# Minibinder against Hyalangium acyl-CoA thioesterase: interface notes

## The starting design and how it sits

The target was an acyl-CoA thioesterase from Hyalangium, possibly one domain of it. The binder was a 73-residue minibinder.

Target sequence: MPFSIRLPVTAQDLDELQHVSNVVYVRWIQDVAVAHSEAVGLSLEVYRQLGAVFVVRRHEVDYLRPALAGDEVEVETRVVAKSPVTATRQTFIRRVADGQVLVQAQTQWAYVSTSTGRPVRIPPEVTQRFTIEPV

Starting binder sequence: RRRVEVPIPQPVPIEFEVVVRKDGRVEVAIAPADEEGAVIDFEGGDDAAAVALELLRLNRRRLLAAAGLPDDQ

Here is the predicted structure of the unmutated complex.
């Protein structure tokens, strides 16, 4: 099942044109991935104990329609591919009121050692927590 | 093309490669500093650069937190 969070657009999210800034969408995409990881039992403390953590290796994003003041958005993510050292997510940001897709992204996360900074094999206790879910 | 290097508090320095495609897509790649040439391209203007820097900042924050180090740049 895809994982999602709902967020109100706040004044801090808006640029001078009263549109949500592109940087904010990046933060939301990370927020939902972190929230999904926490929901399956993979907190920051778990990653700290493992000595490795997921970081963004590749991020591709399409800005289709702006989010605006007063919007509520649903940020939906799913894991669509895995490799021994990466997990790739597809994320959709939709306006709740009309269901319009505002932003879509693919984000490849690499599992990297906190001591070396190099990609390391994702252990089974981590990889098995995420089911590949086709879009 | 512009190169942006963001230092990471690691025993082996990591360089980030950010590529913004003409269609507005942003690619961020991680490479160890001992690899030949990490190239970061910005073709999407100031918005693309801001997104790339935020991704690098967020990566740094996650690495520091998972290593038990302060994030007080």

Every structure here was computed, and so was every verdict on whether a change strengthened, weakened or preserved binding; nothing was measured.

In its modelled pose, the starting design used its helix. The binder's Val51, Glu54 and Leu55 lay against the target's helical residues Asn22, Val23, Val26 and Arg27, with Glu54 forming a salt bridge to Arg27. Further along, the binder's Asn59, Arg62, Leu63 and Ala66 met the target strand from Val53 to Val56, while Ala65 sat on Leu44 and Ala67 on Thr114.

## The far end of the helix and the binder's strands

The first design carried p.Arg25Met/p.Glu27Lys/p.Val28Ile/p.Leu63Gln. The three strand residues had no lasting target contact; the binder's Leu63, on the helix, rested on the target's Val53 and Val55. The complex with this binder was predicted to be far looser than with the starting design, which remained the working design. No dependable placement was found for the variant. Polar Gln63 was probably a poorer match for two valines, but the mutations were not separated.

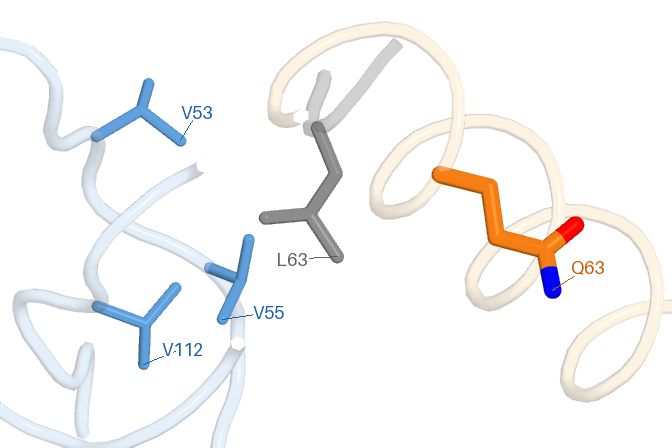
Close-up of p.Leu63Gln laid onto the earlier design's pose, with the old side chain gray, the new one orange and the target's Val53, Val55 and Val112 blue. Here and below, any dashes link polar atoms that lie close in one sampled model; some don't hold up in repeat predictions, and the text doesn't count them.

The next design changed one residue, p.Val28Glu, on a binder strand where Val28 had no lasting target contact. Under this mutation, predicted affinity for the target went up by a large margin, and Glu28 was carried forward. Glu28 did not touch the target either. The whole pose shifted: the binder's Ile14 now lay against the target's Val55, Arg57 and Val112, while Val51 left Asn22 and Val23, and Leu58 left Arg27. The contacts do not show why one charge had this effect.

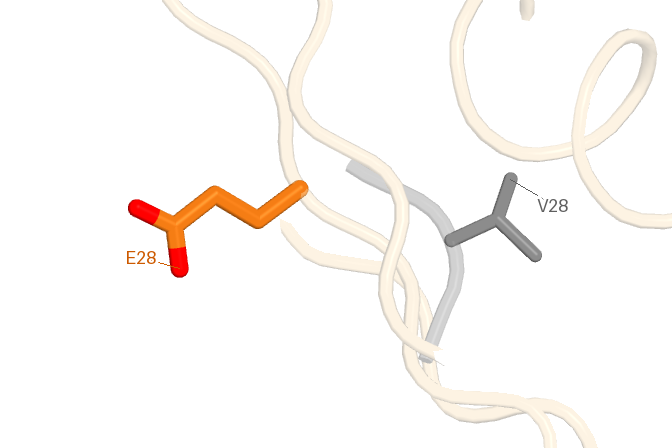
Close-up of p.Val28Glu, with the old binder laid onto the new pose and no target residue near enough to be drawn.

Then came p.Ile14Val/p.Arg21Ser/p.Leu63Tyr. In the shifted pose, the binder's Arg21 formed salt bridges with the target's Glu60 and Asp62 and paired backbone to backbone with Val61 and Tyr63. Ile14 had the contacts just described, and Leu63 touched Thr114. The predicted effect on the binder's hold was much looser, and the mutations were dropped. Tyr63 gained contacts with Val112, Thr114 and Gly117, yet Val14 and Ser21 lost theirs, and backbone pairing by the binder's Glu17 and Val19 weakened. Short, uncharged Ser21 could not replace Arg21's salt bridges, a likely part of the loss.

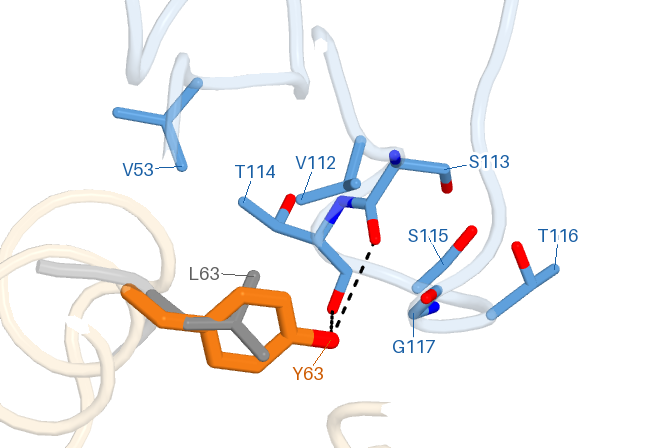
Close-up of p.Leu63Tyr beside the target's Val53 and the stretch from Val112 to Gly117.

## The helix face at Arg27 and the strand at Glu60 and Asp62

The following design carried only p.Glu54Ile. The binder's Glu54 lay on the target's Val23 and Arg27 and held Arg27 through a salt bridge. The complex was predicted to be far looser than with the working design, so Glu54 stayed. No reliable pose emerged. Losing the negative charge opposite Arg27 may have mattered in this version of the binder.

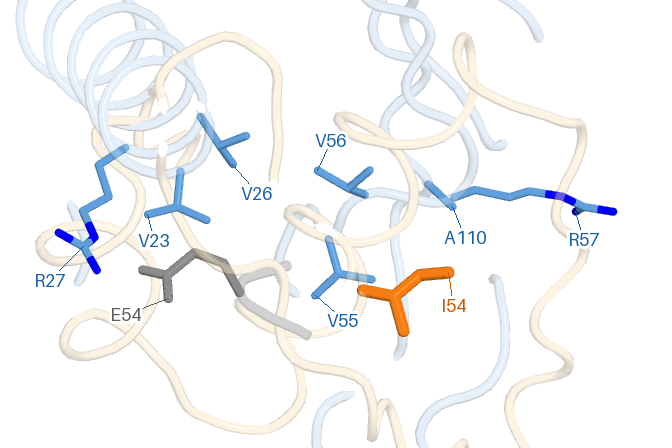
Close-up of p.Glu54Ile laid onto the earlier design's pose, near the target's Val23, Val26 and Arg27.

Next was p.Arg21Leu/p.Glu35Tyr/p.Arg62Met/p.Ala67Val. The binder's Arg21 bridged Glu60 and Asp62; Arg62 hydrogen-bonded to Gln30 and to the backbone of Phe54 and lay on Trp109; Ala67 touched Thr114; Glu35 was free of the target. Predicted affinity went down sharply, and none of the four was kept. The model gave no trustworthy pose. Leu21 could not form salt bridges with the two acids, which may have contributed.

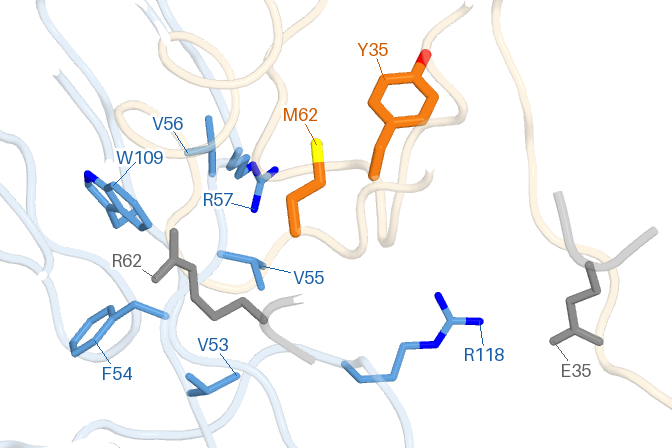
Close-up of p.Arg62Met and p.Glu35Tyr laid onto the earlier design's pose, near the target's Val53, Phe54 and Trp109.

Another design combined p.Glu15Ser/p.Glu17Ser/p.Arg21Leu/p.Val51Ile. The binder's Glu15 only grazed Arg57, Glu17 paired with the backbone of Arg57 and His59 and bridged Arg58, Arg21 held Glu60 and Asp62, and Val51 sat on Val26. The predicted effect on the hold was much looser, and the working design stood. Ile51 reached Asn22, Val23 and Val26, but residues 15, 17 and 21 all lost the target. Again the missing charge at 21 was a plausible factor, not an isolated one.

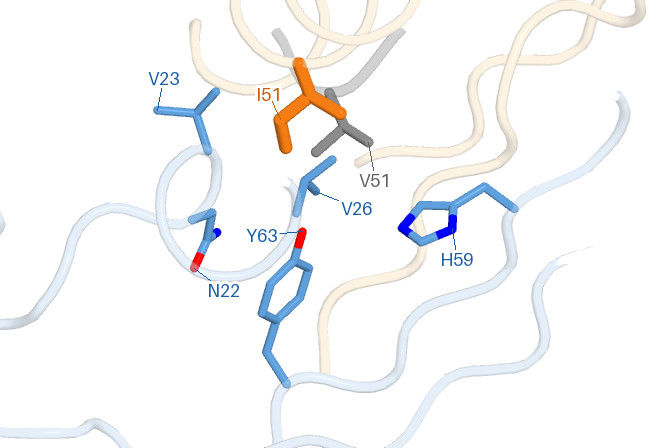
Close-up of p.Val51Ile with the target's Asn22, Val23, Val26, His59 and Tyr63.

## The alanine face and the strand edge

The next design introduced p.Val51Tyr/p.Ala65Phe/p.Ala66Trp. The binder's Val51 touched Val26, Ala65 touched Leu44 and Ala66 touched Val53. With these mutations, the complex was predicted to be far looser than with the working design, which was kept. No credible pose was returned. Three large aromatics replacing small side chains may have crowded the helix against the target.

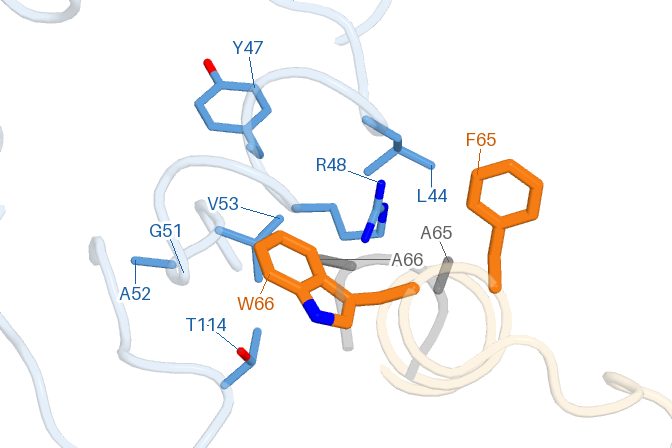
Close-up of p.Ala66Trp and p.Ala65Phe laid against the target's Leu44, Tyr47, Arg48 and Val53.

After it came p.Phe16Gly/p.Arg21Pro/p.Ala66Ser. The binder's Phe16 lay on Arg57, Ala66 on Val53, and Arg21 kept its salt bridges and backbone pairing. Predicted affinity fell steeply, and all three were discarded. The binder could not be placed with any confidence. Proline has neither a charge for the acids nor a backbone NH for strand pairing, a likely handicap at 21.

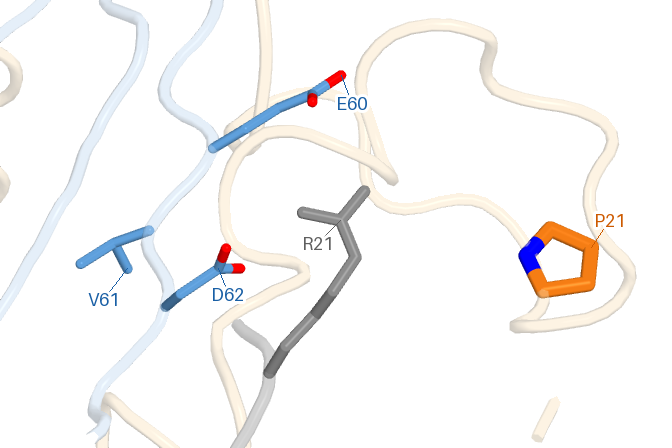
Close-up of p.Arg21Pro laid onto the earlier design's pose, with the target's Glu60, Val61 and Asp62.

Then p.Lys22Asn/p.Leu58Tyr/p.Arg62His was tried. The binder's Lys22 lay on Tyr63, Leu58 on Gln30, and Arg62 had its bonds to Gln30 and Phe54 and its contact with Trp109. The predicted effect on the hold was much looser, and the working design was unchanged. Tyr58 added Trp109, but Asn22 and His62 made only glancing contacts, and the binder's Val20, Leu55 and Ala67 each lost one. The shorter side chain at 22 may have reached Tyr63 poorly; no single mutation can be blamed.

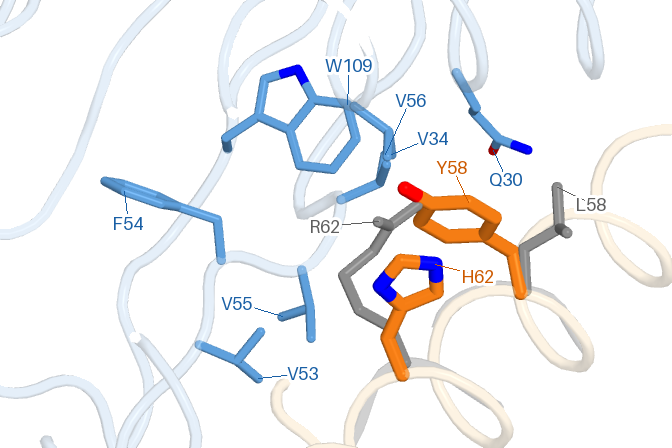
Close-up of p.Arg62His and p.Leu58Tyr near the target's Gln30, Val34, Phe54 and Trp109.

## The corner around the target's Asn22

This design carried p.Lys22Arg/p.Ala49Leu/p.Ala50Glu. The binder's Lys22 rested on Tyr63, Ala49 touched nothing on the target, and Ala50 skimmed Val23. The complex was predicted to be tighter than with the working design, and all three were carried forward. Arg22 kept Tyr63 and hydrogen-bonded to the target's Asn22; Glu50 bonded to Asn22 too and lay on Val23. Leu49 still touched nothing. Polar side chains suited polar Asn22, but the contacts do not settle which mutation mattered.

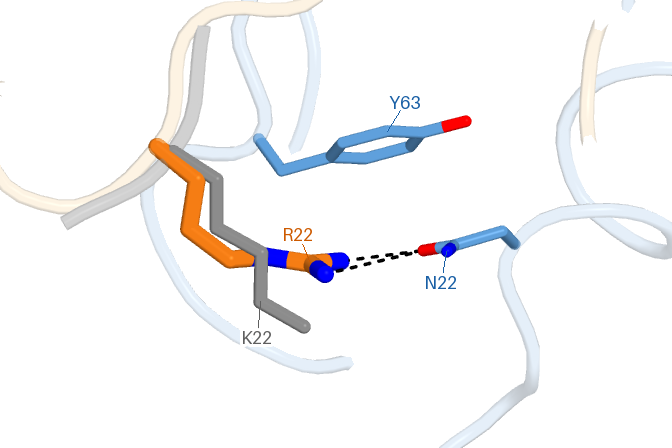
Close-up of p.Lys22Arg with the target's Asn22 and Tyr63.

## The patch around Val55 and Val112

The next design joined p.Ile14Phe/p.Asn59Gln/p.Leu63Phe. The binder's Ile14 lay on Val55, Arg57, Val112 and Pro119; Asn59 lay on Val55 and Val56 and bonded to the backbone of Val56; Leu63 touched Thr114. Predicted affinity went up, and the three were kept. Phe63 now covered Val112, Thr114 and Gly117, Gln59 repeated Asn59's contacts, and Phe14 only brushed Val55. The larger hydrophobic surface at 63 may have helped, though it was not tested alone.

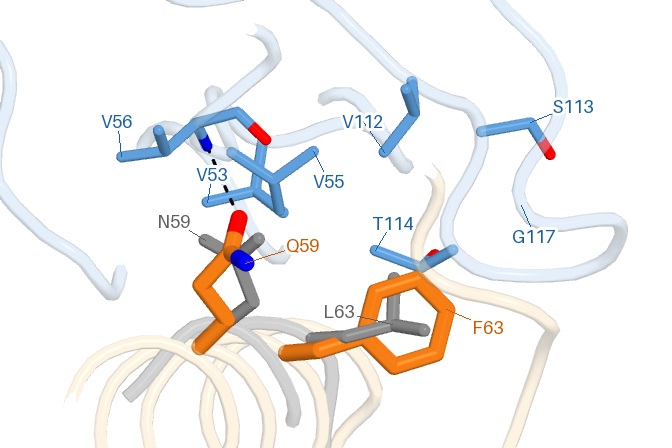
Close-up of p.Leu63Phe and p.Asn59Gln among the target's Val55, Val56, Val112 and Thr114.

Next came p.Gln10Leu/p.Pro32His/p.Glu36Asp/p.Gln59Asn, the last restoring the starting residue. The binder's residues 10, 32 and 36 were clear of the target, while Gln59 held Val55 and Val56. The predicted effect on the hold was tighter, and all four were carried forward. Asn59 made the same contacts as Gln59, and the other three still made none. The binder's Val12 gained Thr116, but Leu58 lost Val26 and Arg27, and Phe63 lost Gly117. The contacts do not explain the gain.

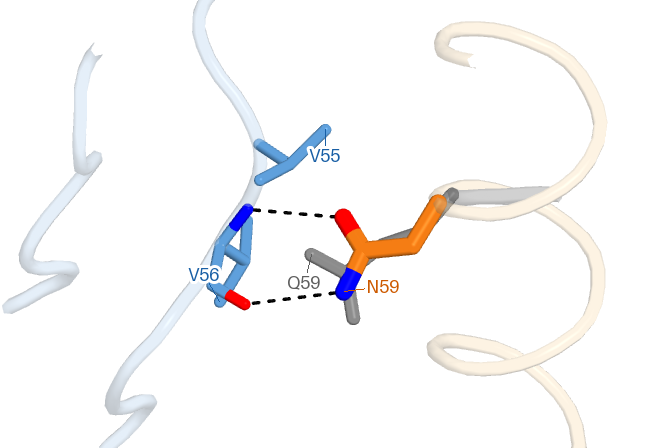
Close-up of p.Gln59Asn with the target's Val55 and Val56.

## The charged rim: Arg27, Arg57 and Arg58

The following design carried p.Glu15Gln/p.Glu17Trp/p.Glu54Tyr. The backbone of the binder's Glu15 bonded to Arg57; Glu17 paired with the backbone of Arg57 and His59 and bridged Arg58; Glu54 bridged Arg27 and lay on Val23 and Val26. The complex was predicted to be about as tight as with the working design, which was retained. Trp17 kept its backbone pairing and lay on Arg57, and Tyr54 kept its three neighbours without the salt bridge. Aromatic contact may have offset the lost charge pairs.

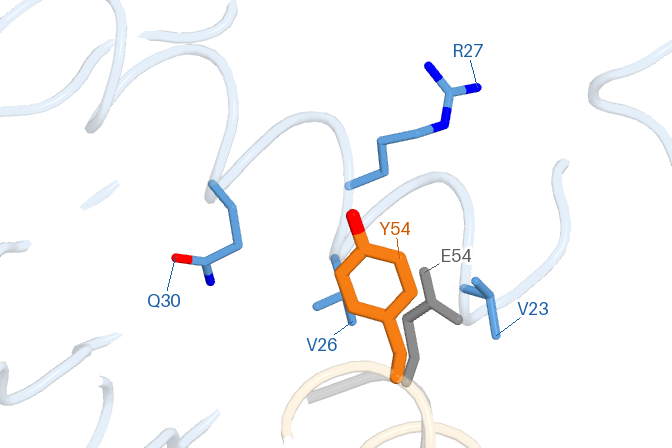
Close-up of p.Glu54Tyr with the target's Val23, Val26, Arg27 and Gln30.

Then p.Phe16Met/p.Val19Lys/p.Glu54Ile was tried. The binder's Phe16 lay on Arg57, Val19 paired with the backbone of His59 and Val61 and touched Glu60, and Glu54 had its usual contacts. Predicted affinity held about steady, and none was adopted. Met16 reached Val56 and Arg57, Ile54 kept Val23 and Val26, and Lys19 kept its pairing despite sitting near Arg58. Retained backbone bonds may explain the tolerance at 19. Ile54 had fared far worse alone in the earlier working design, so its cost seemed to depend on the rest of the binder.

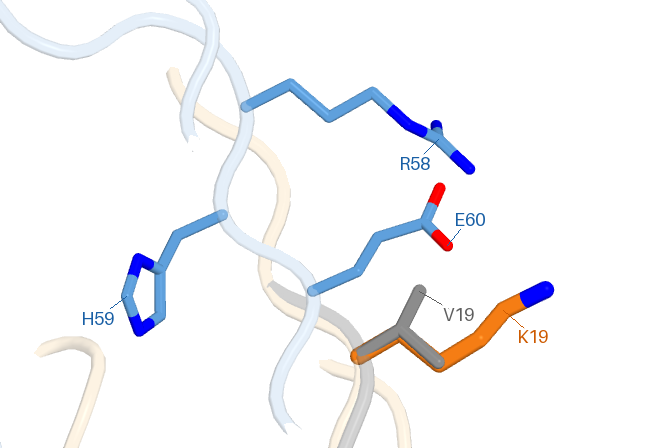
Close-up of p.Val19Lys with the target's Arg58, His59 and Glu60.

A single mutation followed, p.Glu17Lys, replacing the residue that bridged Arg58. The predicted effect on the hold was neither clearly tighter nor looser, and Glu17 stayed. Lys17 put a like charge near Arg58 but kept the backbone bonds to Arg57 and His59, which probably mattered more than the side chain.

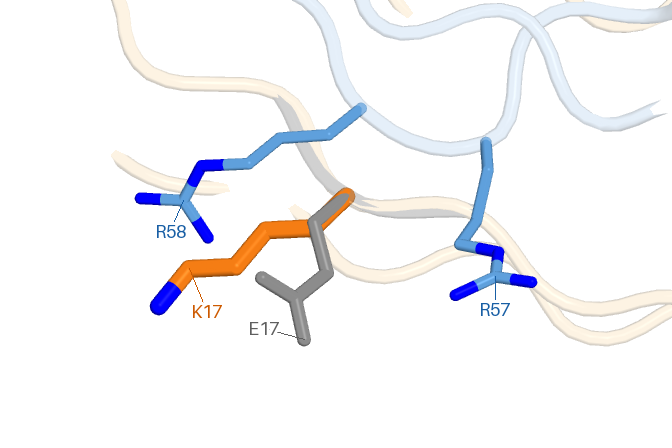
Close-up of p.Glu17Lys with the target's Arg57 and Arg58.

## The helix core and its borders

The next design carried p.Phe63Leu alone. The binder's Phe63 lay on Val112 and Thr114. The complex was predicted to be about as tight as with the working design, and Phe63 was retained. Leu63 turned to Val55, while the binder's Val12 gained Ser115, Phe14 gained Val112 and Ala67 lost Thr114. Either hydrophobic side chain seemed to suit this patch.

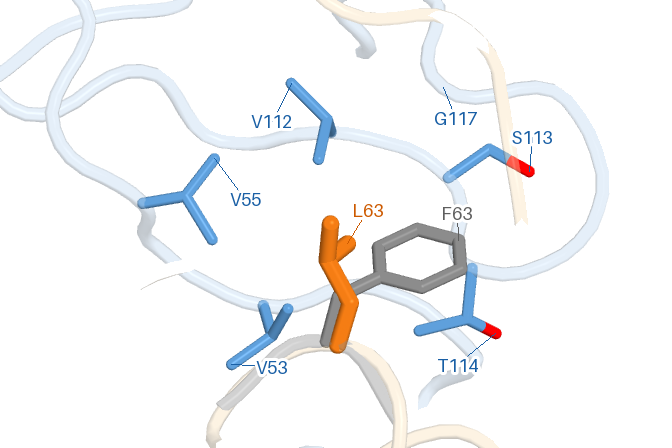
Close-up of p.Phe63Leu with the target's Val53, Val55, Val112 and Thr114.

After that came p.Glu50Thr/p.Asn59Leu/p.Arg62Val. The binder's Glu50 bonded to Asn22 and lay on Val23, Asn59 held Val55 and Val56, and Arg62 bonded to the backbone of Phe54 and lay on Trp109. Predicted affinity stayed about level, and the working design did not change. Thr50 and Val62 made only light contacts, and Leu59 kept Val55 but lost its hydrogen bond. Hydrophobic contact may have partly compensated for the lost polar bonds.

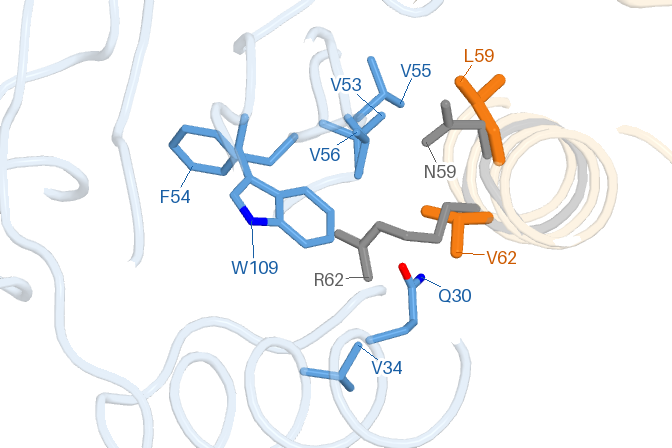
Close-up of p.Arg62Val and p.Asn59Leu near the target's Val53, Phe54, Val55 and Trp109.

Another design combined p.Glu17Gln/p.Arg22Leu/p.Asp47Asn. The binder's Glu17 bridged Arg58, Arg22 bonded to Asn22 and lay on Tyr63, and Asp47 bonded to Asn22. The predicted effect on the hold was roughly nil, and the mutations were set aside. Gln17 bonded to Arg58, Leu22 kept Tyr63, and Asn47 kept Asn22, though Glu50 lost both its contacts. Uncharged polar side chains could still hydrogen-bond at 17 and 47, which fits the small effect.

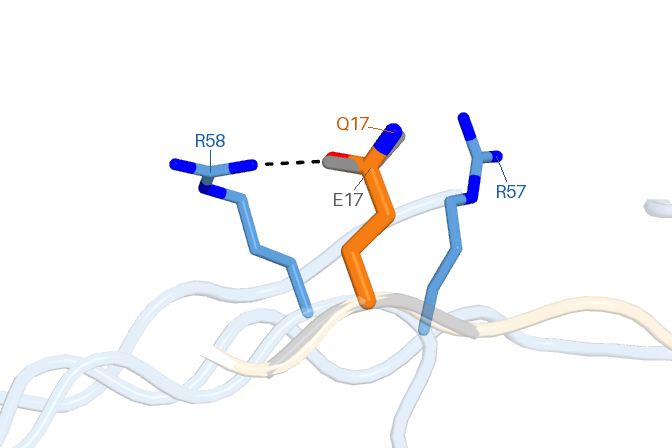
Close-up of p.Glu17Gln with the target's Arg57 and Arg58.

The last design carried p.Asn59Tyr/p.Phe63Ile/p.Ala66Trp. The binder's Asn59 held Val55 and Val56, Phe63 lay on Val112 and Thr114, and Ala66 sat on Val53. The complex was predicted to be looser than with the working design, which stood. Trp66 reached Leu44, Arg48 and Thr114, but Ile63 only skimmed Val53, Arg62 lost its bond to Phe54, and Ala65 lost Leu44. Bulky Trp66 may have displaced its neighbours, although the three mutations were not separated.

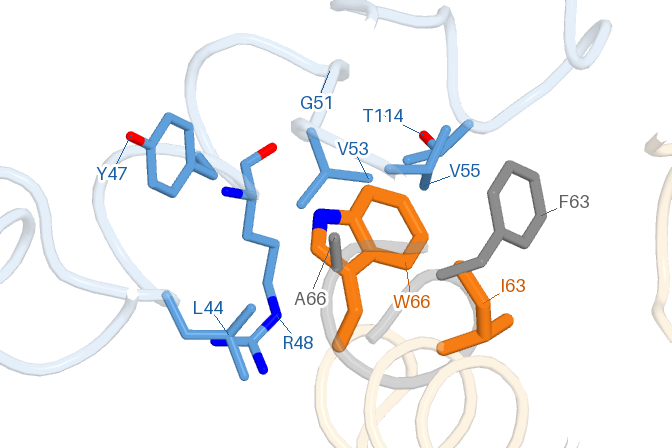
Close-up of p.Ala66Trp and p.Phe63Ile near the target's Leu44, Arg48, Val53 and Thr114.

The best design overall was therefore the one completed by p.Gln10Leu/p.Pro32His/p.Glu36Asp/p.Gln59Asn, predicted to bind far more tightly than the starting design.

Final binder sequence: RRRVEVPIPLPVPFEFEVVVRRDGRVEEAIAHADEDGAVIDFEGGDDALEVALELLRLNRRRFLAAAGLPDDQ

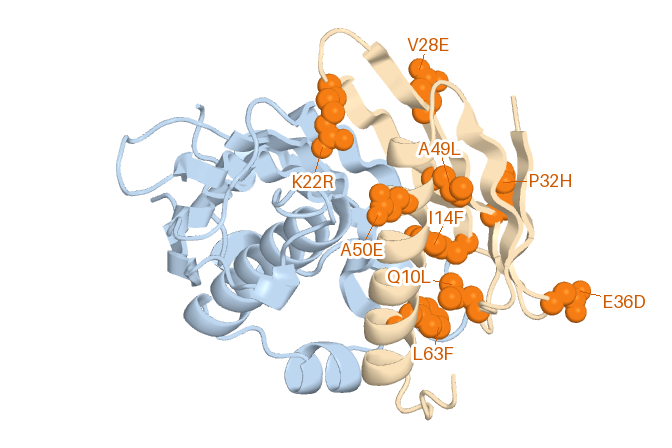
The whole final complex, with the target pale blue, the binder pale orange and the side chains that differ from the start shown as orange spheres.

## What this target wants from a binder

The predictions favored a binder that used both a strand and a helix. On the strand, Arg21 faced the target's Glu60 and Asp62, and every design that replaced it fared far worse, though always alongside other mutations. A positive side chain that also permits backbone pairing is the safest choice there. At 17, backbone pairing appeared to matter more than charge, since Lys alone was tolerated. At 22, Arg and Leu both kept contact with the target's Tyr63.

On the helix, position 63 favored Phe or Leu against the target's valines and Thr114; designs with Gln, Tyr or Ile fared worse, but never with that mutation alone. Positions 65 and 66 are best left as alanine, as the designs with bulky aromatics there lost ground. Asn59 suited Val55 and Val56, though Gln and Leu also appeared in designs that held up. Glu54 matched Arg27, but its importance varied with the rest of the binder.

Contacts were not the whole story: Glu28 touched nothing on the target, yet brought a large predicted gain by itself.